# Tuning a nanobody against a DUF2188 protein

The target is a DUF2188 domain-containing protein from Bacillales, possibly a single domain of it: MANNKNIQSEEQKQYFKDRAGTDDARFHVVPHDEEGWAVKKEGEEEPEYTAGSQSDAVEEAKRMAEEAGTMAILHNEDGKIEDLLNYEDK

The starting binder is a 118-residue nanobody: EVQLVESGGGLVQAGGSLRLSCAASGFIFRISLMGWYRQAPGKQRVVVASIFDDGGTYYPDSVKGRFTISRDNAKNTVYLQMNSLKPEDTAVYYCAKYDLIALEVDHWGQGTQVTVSS

A model of the two together, with the target as the first chain:
Amino acid sequence: MANNKNIQSEEQKQYFKDRAGTDDARFHVVPHDEEGWAVKKEGEEEPEYTAGSQSDAVEEAKRMAEEAGTMAILHNEDGKIEDLLNYEDK
Amino acid sequence: EVQLVESGGGLVQAGGSLRLSCAASGFIFRISLMGWYRQAPGKQRVVVASIFDDGGTYYPDSVKGRFTISRDNAKNTVYLQMNSLKPEDTAVYYCAKYDLIALEVDHWGQGTQVTVSS
């Protein structure tokens, strides 16, 4: 692992973060330490939604992803991707 | 286990071209965000191209118009076509995978040396 892997240009980081302001950004359903489950949009630090159950978080992620015409990416309790719900081209 | 294996580096004369490949495994490639970085001796590792899952790309000005990143989701492979190479492009080139939530590199390949002679 290289010494300088952490150095990213501000321009490149901003380019990736700008995706969060578009309909191409995808929604992740992930475990949340305090609320149980969260829906997070790619590139954003704060959850879009939190719920005590995975099923509630999944339903909201579906709604958001469908509205934006993007994907919902579902993670299991260990944080690994377990399912993909694709609403692109809709 | 995520693995990124670069190939295609070598020695080339200024003005020449090289195509680098990065074979990926251990993750769902078609939804991934990928990049190429380079590190010259004594310098920091810096991005030279990034590619989104949908094919959108980023290049710094230093390589824009000369380098092209592309992906083949059927082969789980990302490419870097380098044209009009200059001695200052001499570096070790690294394939990178981004974490989808943090949008930071979470895995690197071993690197492949590119040397551009005048």
């Amino acid at each position: 692992m290289a010494n300088n892997k952490n150095i990213q240009s501000e321009e490149q980081k901003q380019y990736f973060k700008d995706r969060a302001g578009t309909d191409d950004a995808r929604f992740h359903v992930v475990p949340h330490d305090e609320e149980g489950w969260a829906v997070k949009k790619e590139g954003e630090e704060e959850p879009e939604y939190t719920a005590g159950s995975q099923s509630d978080a999944v339903e909201e992620a579906k709604r958001m992803a469908e509205e934006a015409g993007t994907m919902a990416i579902l993670h299991n309790e260990d944080g690994k991707i377990e399912d993909l719900l694709n609403y692109e081209d809709k | 286990e995520v693995q990124l294996v670069e190939s295609g580096g070598g020695l080339v004369q200024a003005g020449g071209s090289l195509r680098l490949s990065c074979a990926a495994s251990g993750f769902i490639f078609r939804i991934s965000l990928m990049g190429w970085y380079r590190q010259a001796p004594g310098k920091q590792r810096v991005v030279v191209a990034s590619i989104f899952d949908d094919g959108g790309t980023y290049y710094p000005d230093s390589v824009k118009g000369r380098f092209t990143i592309s992906r083949d989701n059927a082969k789980n492979t990302v490419y870097l076509q380098m044209n009009s190479l200059k001695p200052e492009d001499t570096a070790v080139y690294y394939c990178a995978k981004y974490d989808l939530i943090a949008l930071e590199v979470d895995h690197w390949g071993q690197g492949t040396q590119v040397t551009v002679s005048s």

The target's site combines a helix (Glu11, Gln12, Tyr15, Phe16, Arg19), a strand surface (His28, Val30, Lys40, Met71, His75, Leu84) and loops carrying Asp24, Arg26, Glu42 and Glu88.

Numbering is sequential along each chain, not by an antibody scheme, and residues belong to the binder unless marked as the target's. All structures and binding effects are computed, not measured, and may be mistaken. Each mutant is built on the current lead, initially the starting nanobody.

## G56L + A102T

Problem: True or false: with G56L + A102T, predicted binding falls below the current lead's.

Solution: False; it is about the same. Leu56 in CDR2 only grazes target Tyr15 and Arg19, where glycine has no steady contact. Position 102 in CDR3 stays unengaged.

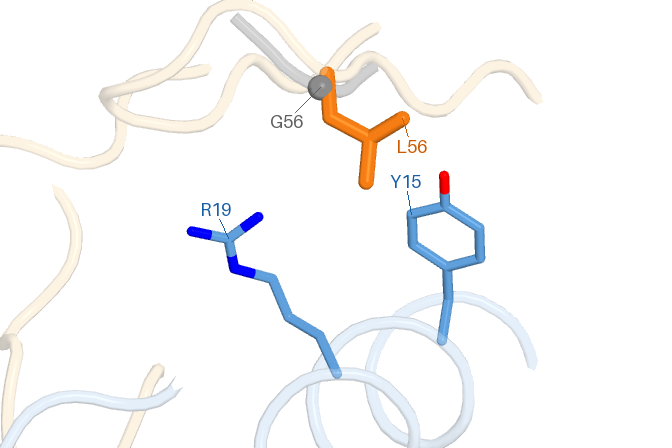
G56L near target Tyr15 and Arg19, with the old side chain gray, the new one orange and target residues blue. Throughout, dashed lines are the polar contacts of just the one model drawn; a bond that most other predictions lack is treated as absent in the text.

## F52I + L100K

Problem: Where does F52I + L100K stand relative to the current lead?

Solution: Far behind in predicted binding. In the lead, Phe52 in CDR2 rests against target Tyr15, Phe16 and Arg19, and Leu100 in CDR3 against target His28. The mutant cannot be placed reliably. Losing the ring, adding a charge, or both may spoil this packing.

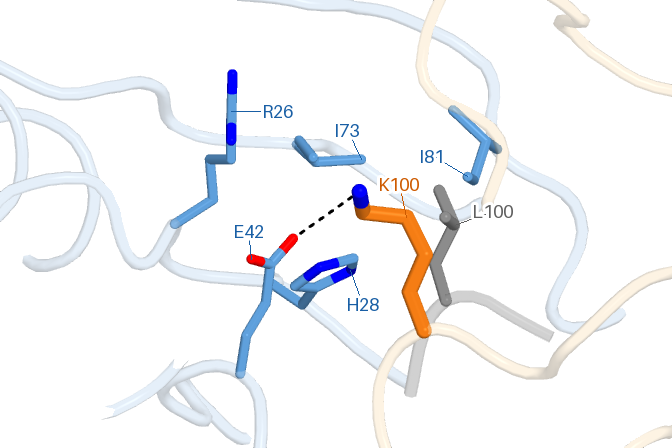
L100K with target Arg26, His28 and Glu42.

## I31G + A102E

Problem: Is predicted binding preserved, improved or reduced following I31G + A102E?

Solution: Greatly reduced, with no dependable model of the complex. Ile31 in CDR1 normally lies against target Met71 and Leu84, its backbone hydrogen-bonded to target Arg26. Glycine removes that hydrophobic side chain and may loosen the loop, though Glu102 could also contribute.

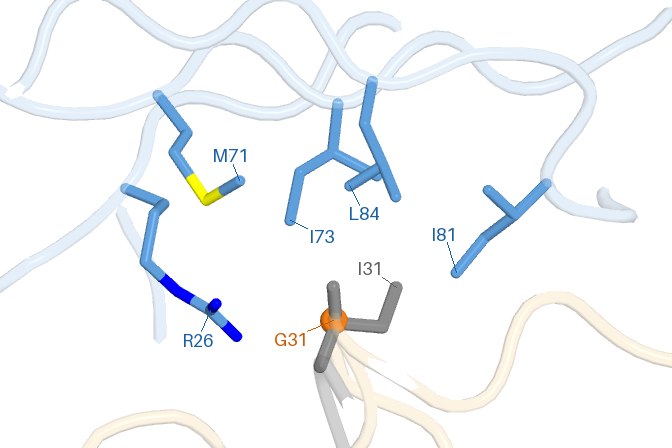
I31G with target Arg26, Met71 and Leu84.

## I31E + Y98I

Problem: How would binding shift if the binder took on I31E + Y98I?

Solution: It is predicted to weaken sharply, and no convincing bound arrangement emerges. Glutamate would bring charge to the greasy target Met71 and Leu84, while Y98I removes a CDR3 ring that meets target Phe16. Either could be responsible.

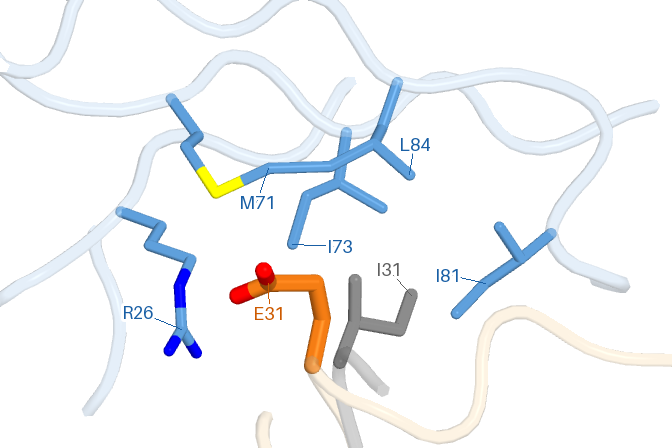
I31E with target Arg26, Met71 and Leu84.

## M34L + G56S

Problem: True or false: with M34L + G56S, the binder no longer matches the current lead.

Solution: False; it is predicted to bind about as well. Position 34 in CDR1 has no steady target contact either way, and Ser56 merely brushes target Tyr15. Framework Tyr37 gains a hydrogen bond to target Gln12, without evident benefit.

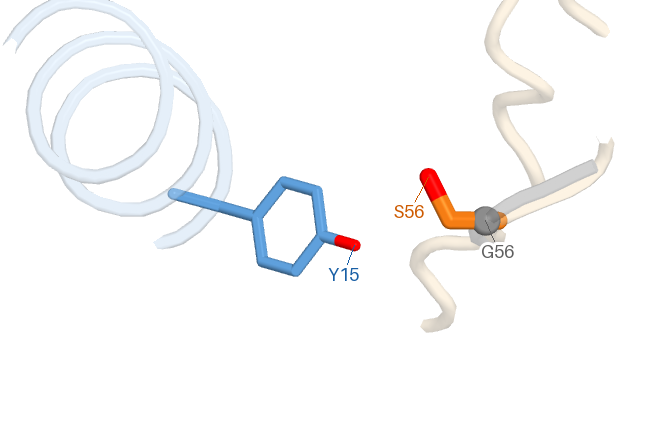
G56S beside target Tyr15.

## S32A + G56L

Problem: Where does S32A + G56L stand in predicted binding?

Solution: Level with the current lead. Position 32 in CDR1 remains unengaged. Leu56 settles against target Tyr15, but hydrophobic contact here seems to add little.

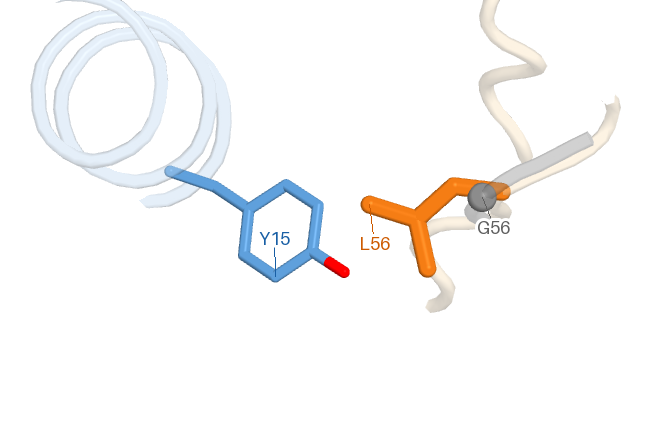
G56L beside target Tyr15.

## I28Y + L33N

Problem: Does I28Y + L33N preserve, improve or reduce predicted binding?

Solution: It preserves it. In CDR1, Tyr28 keeps isoleucine's contact with target Leu84 and adds target Ile81, while Asn33 loses a faint touch on target Arg26. Elsewhere, Ser50 trades packing against target Phe16 for a hydrogen bond to target Gln12. Gains and losses may cancel.

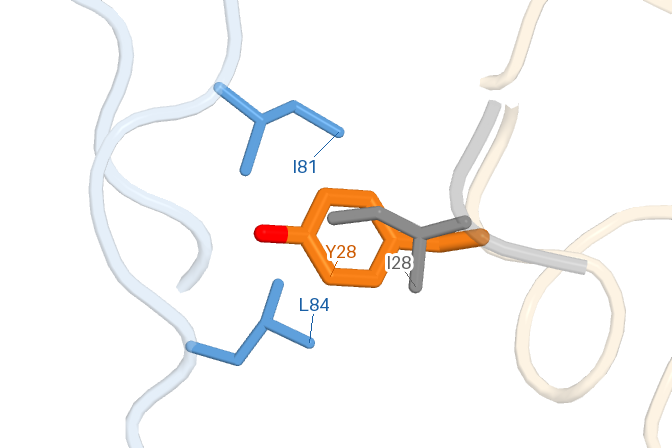
I28Y with target Ile81 and Leu84.

## G56E + T57I

Problem: How would binding shift with G56E + T57I?

Solution: It is predicted to strengthen, and this mutant becomes the current lead. Glu56 hydrogen-bonds to target Tyr15, packs against it and forms a salt bridge with target Arg19, despite the like charge of target Asp24 nearby. Ile57 keeps threonine's backbone bond to target Tyr15, and Tyr37 and Ser50 gain hydrogen bonds to target Gln12. The carboxylate may supply what leucine and serine cannot, but its effect is not isolated.

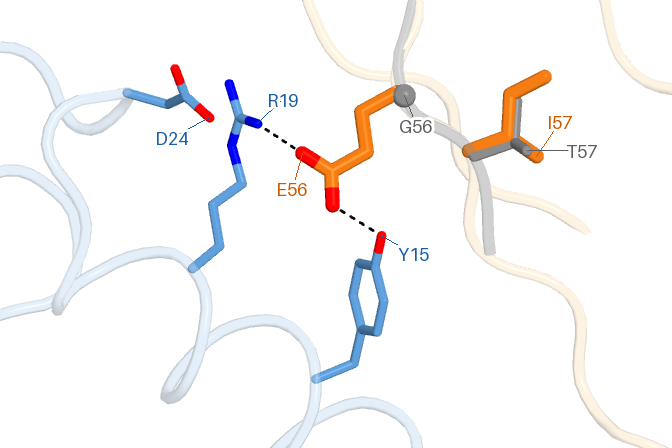
G56E + T57I with target Tyr15, Arg19 and Asp24.

## Y98S + I101N

Problem: True or false: Y98S + I101N binds less well than the current lead.

Solution: True; predicted binding is far poorer, with no trustworthy placement. In the lead, Tyr98 hydrogen-bonds to target Gln12 and meets target Phe16, while Ile101 in CDR3 lies against target His28 and Lys40. Small polar replacements probably sacrifice that packing.

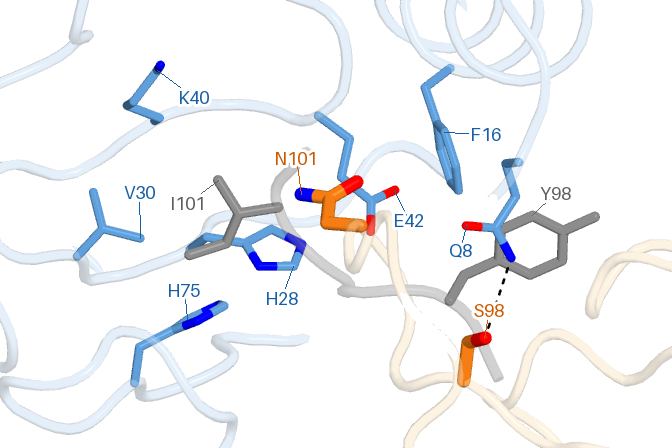
Y98S + I101N with target Phe16, His28 and Lys40.

## L33Y + D54K

Problem: Where does L33Y + D54K stand against the current lead?

Solution: Ahead in predicted binding, so both mutations carry forward. Unlike the unengaged leucine, Tyr33 hydrogen-bonds to target Arg19 and Glu42 and leans on target Arg26. In CDR2, Asp54 pairs with target Arg19 but sits near target Asp24; Lys54 pairs with target Glu88 instead. Relief of charge repulsion may help, as may the tyrosine.

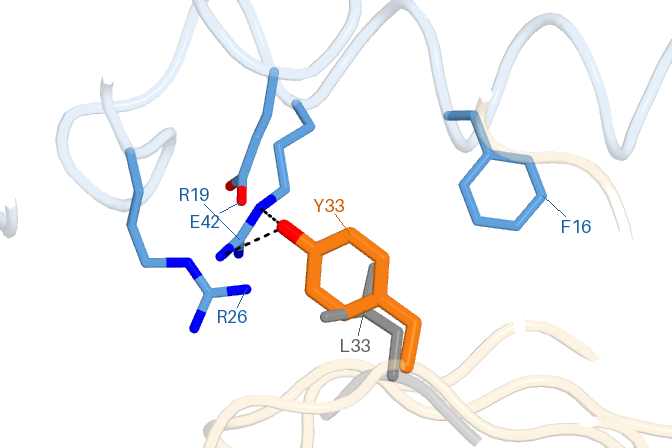
L33Y with target Arg19, Arg26 and Glu42.

## Y33R + I57L

Problem: Is predicted binding preserved, improved or reduced following Y33R + I57L?

Solution: Preserved, and the lead stays. Arg33 exchanges tyrosine's contacts for a salt bridge with target Glu42, perhaps offset by the positive target Arg26 nearby. Leu57, like Ile57 in this lead, only skims target Tyr15.

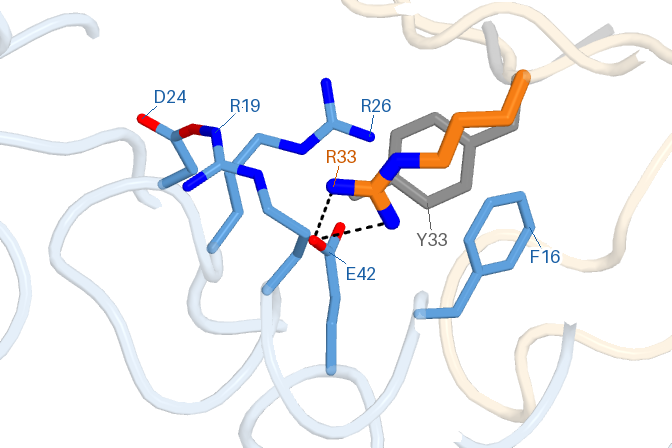
Y33R with target Arg19, Arg26 and Glu42.

## I31L + E104K

Problem: How would binding shift if the binder took on I31L + E104K?

Solution: It is expected to weaken. Leu31 retains isoleucine's partners, while Lys104 in CDR3 loses glutamate's light touch on target Gln8. Packing against target Arg26 passes from Tyr33 and Asp53 to Leu31. These contacts do not clearly explain the decline.

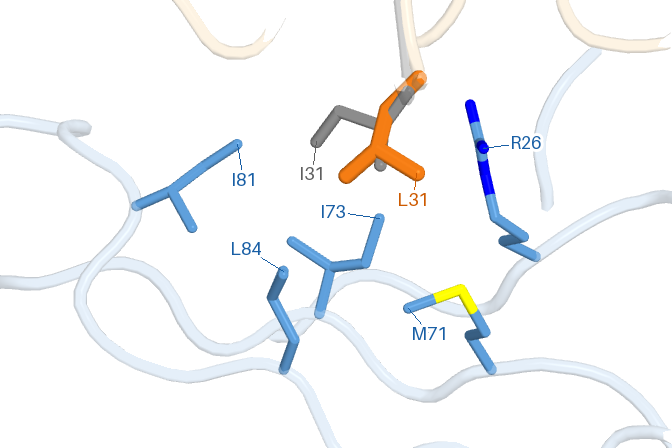
I31L with target Arg26, Met71 and Leu84.

## K54D + E56G

Problem: True or false: with K54D + E56G, predicted binding drops below the current lead's.

Solution: True. Asp54 gives up the salt bridge with target Glu88 for one with target Arg19, again near the negative target Asp24. Gly56 escapes that same negative neighbour but hardly reaches target Tyr15. At least one of Lys54 and Glu56 therefore appears useful.

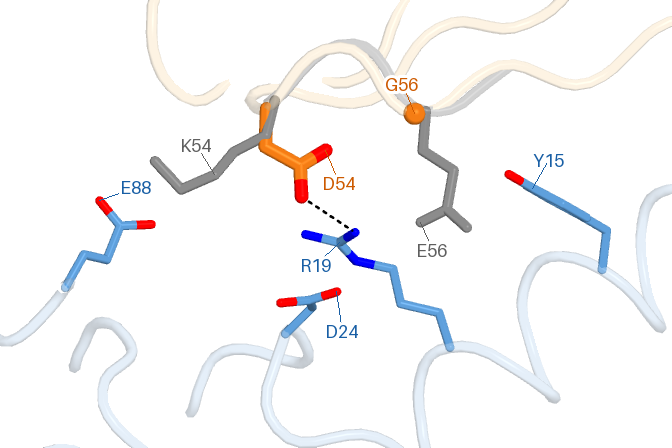
K54D + E56G with target Tyr15, Arg19, Asp24 and Glu88.

## I101N + E104H

Problem: Where does I101N + E104H stand in predicted binding?

Solution: Far behind the current lead. Asn101 replaces packing against target His28, Val30 and Lys40 with hydrogen bonding to that lysine, and His104 now rests on target Lys5. Both mutants containing I101N fare very poorly, suggesting that polar bonds cannot replace hydrophobic fit here.

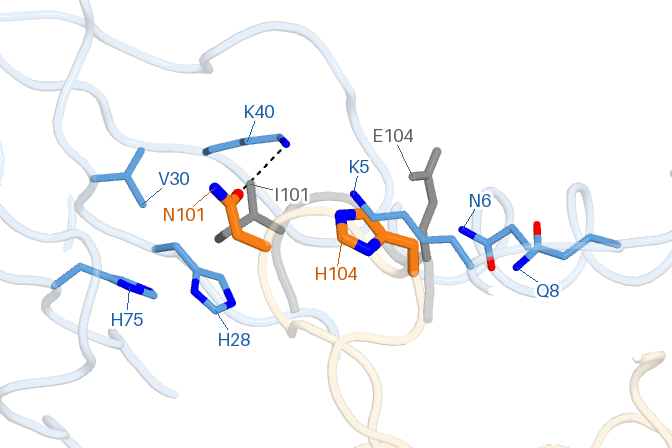
I101N + E104H with target Lys5, His28, Val30 and Lys40.

## Y33L + I57V

Problem: Does Y33L + I57V preserve, improve or reduce predicted binding?

Solution: It improves it, giving a new current lead. Leu33 surrenders tyrosine's hydrogen bonds and only grazes target Arg26, while Val57 restores the backbone hydrogen bond to target Tyr15. The smaller valine may let CDR2 seat better. Tyr33 appears dispensable despite its rich contacts.

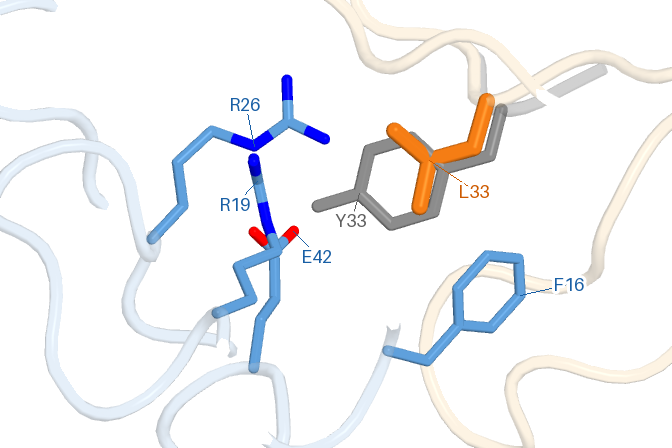
Y33L with target Arg19, Arg26 and Glu42.

## V57T + L103F

Problem: How would binding shift with V57T + L103F?

Solution: It is predicted to weaken. Thr57 keeps the backbone bond to target Tyr15. Phe103 in CDR3 retains leucine's contacts with target Gln8 and Phe16 and adds target Glu42 and Gly43. Meanwhile, Ile101 gains a backbone bond to target Gly43 but leaves target Val30. The larger ring may displace the loop, although threonine could share the blame.

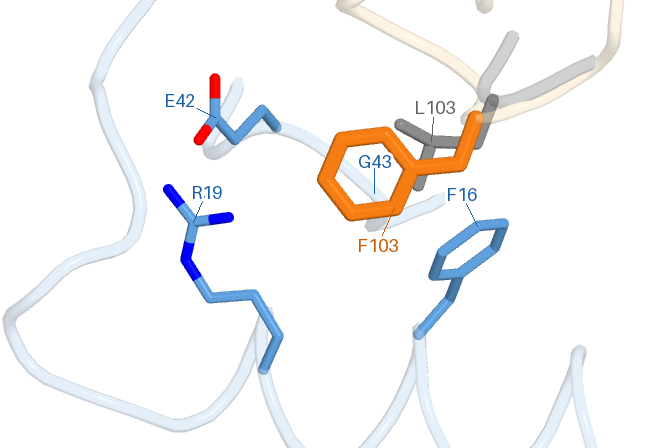
L103F with target Phe16, Glu42 and Gly43.

## I101R + E104D

Problem: True or false: with I101R + E104D, the binder no longer matches the current lead.

Solution: True; it is predicted to bind less well. Arg101 keeps contact with target Val30 and His75 but loses target His28 and Lys40, perhaps because a positive charge suits the lysine's surroundings poorly. Asp104, like glutamate, makes only glancing contact.

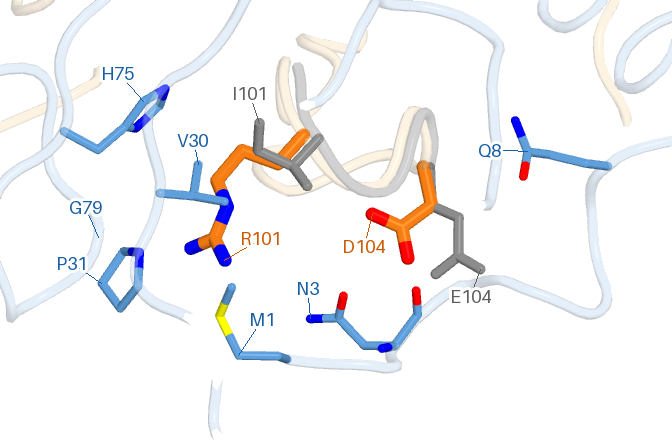
I101R + E104D with target Gln8, Val30 and His75.

## V57L + I101H

Problem: Where does V57L + I101H stand relative to the current lead?

Solution: Far behind in predicted binding. Leu57 loses the backbone bond to target Tyr15. His101 holds target His28 and Val30 but loses target Lys40 and His75. A flat, polar ring may fit less well than isoleucine, and both mutations may contribute.

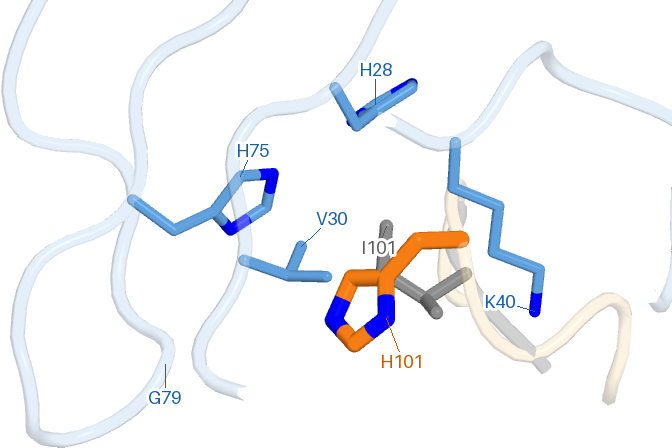
I101H with target His28, Val30, Lys40 and His75.

## I31L + Y58W

Problem: Is predicted binding preserved, improved or reduced following I31L + Y58W?

Solution: Preserved, so the lead stays. Leu31 reproduces isoleucine's contacts. Trp58 in CDR2 still covers target Glu11, Gln12 and Tyr15, though without tyrosine's hydrogen bond to that glutamate. Leucine's apparent tolerance here hints that E104K drives the decline in I31L + E104K.

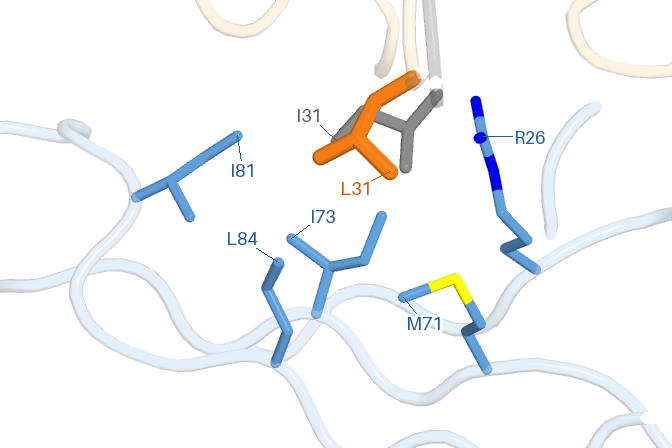
I31L with target Arg26, Met71 and Leu84.

## D54K + G56E + T57V: what the target wants

The best design carries D54K + G56E + T57V and is predicted to bind far better than the start, with a confidently modelled interface: EVQLVESGGGLVQAGGSLRLSCAASGFIFRISLMGWYRQAPGKQRVVVASIFDKGEVYYPDSVKGRFTISRDNAKNTVYLQMNSLKPEDTAVYYCAKYDLIALEVDHWGQGTQVTVSS

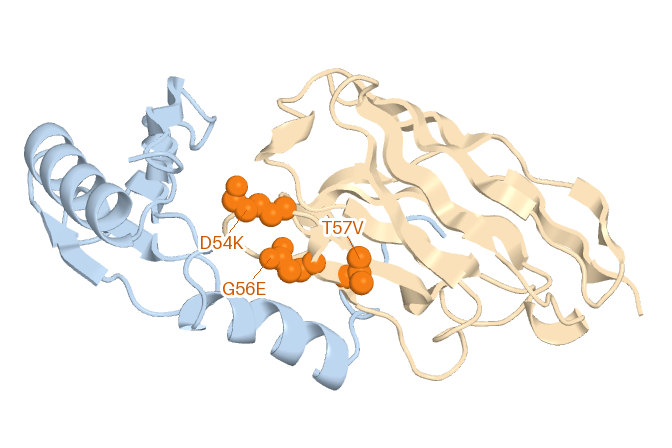
The final complex, with the target pale blue, the binder pale orange and the side chains changed by D54K + G56E + T57V as orange spheres.

The predictions favor keeping a hydrophobic and aromatic core. Ile31 meets target Met71 and Leu84, Leu100 and Ile101 cover the strands around target His28, and Phe52, Tyr58, Tyr98 and Leu103 engage the target's helix. Around that core, they favor a tuned CDR2: Lys54 paired with target Glu88, Glu56 beside target Tyr15, and a compact Val57 whose backbone bonds to that tyrosine. Positions 28 and 33 appear more forgiving, as do like-for-like swaps at 31 and 58.

Because the mutations come in pairs, rules for single positions remain inferences. The predictions disfavor mutants with glycine or glutamate at 31, polar or charged residues at 100 or 101, no aromatic ring at 52 or 98, phenylalanine at 103, or lysine at 104. Above all, they favor protecting existing hydrophobic packing over simply adding contacts.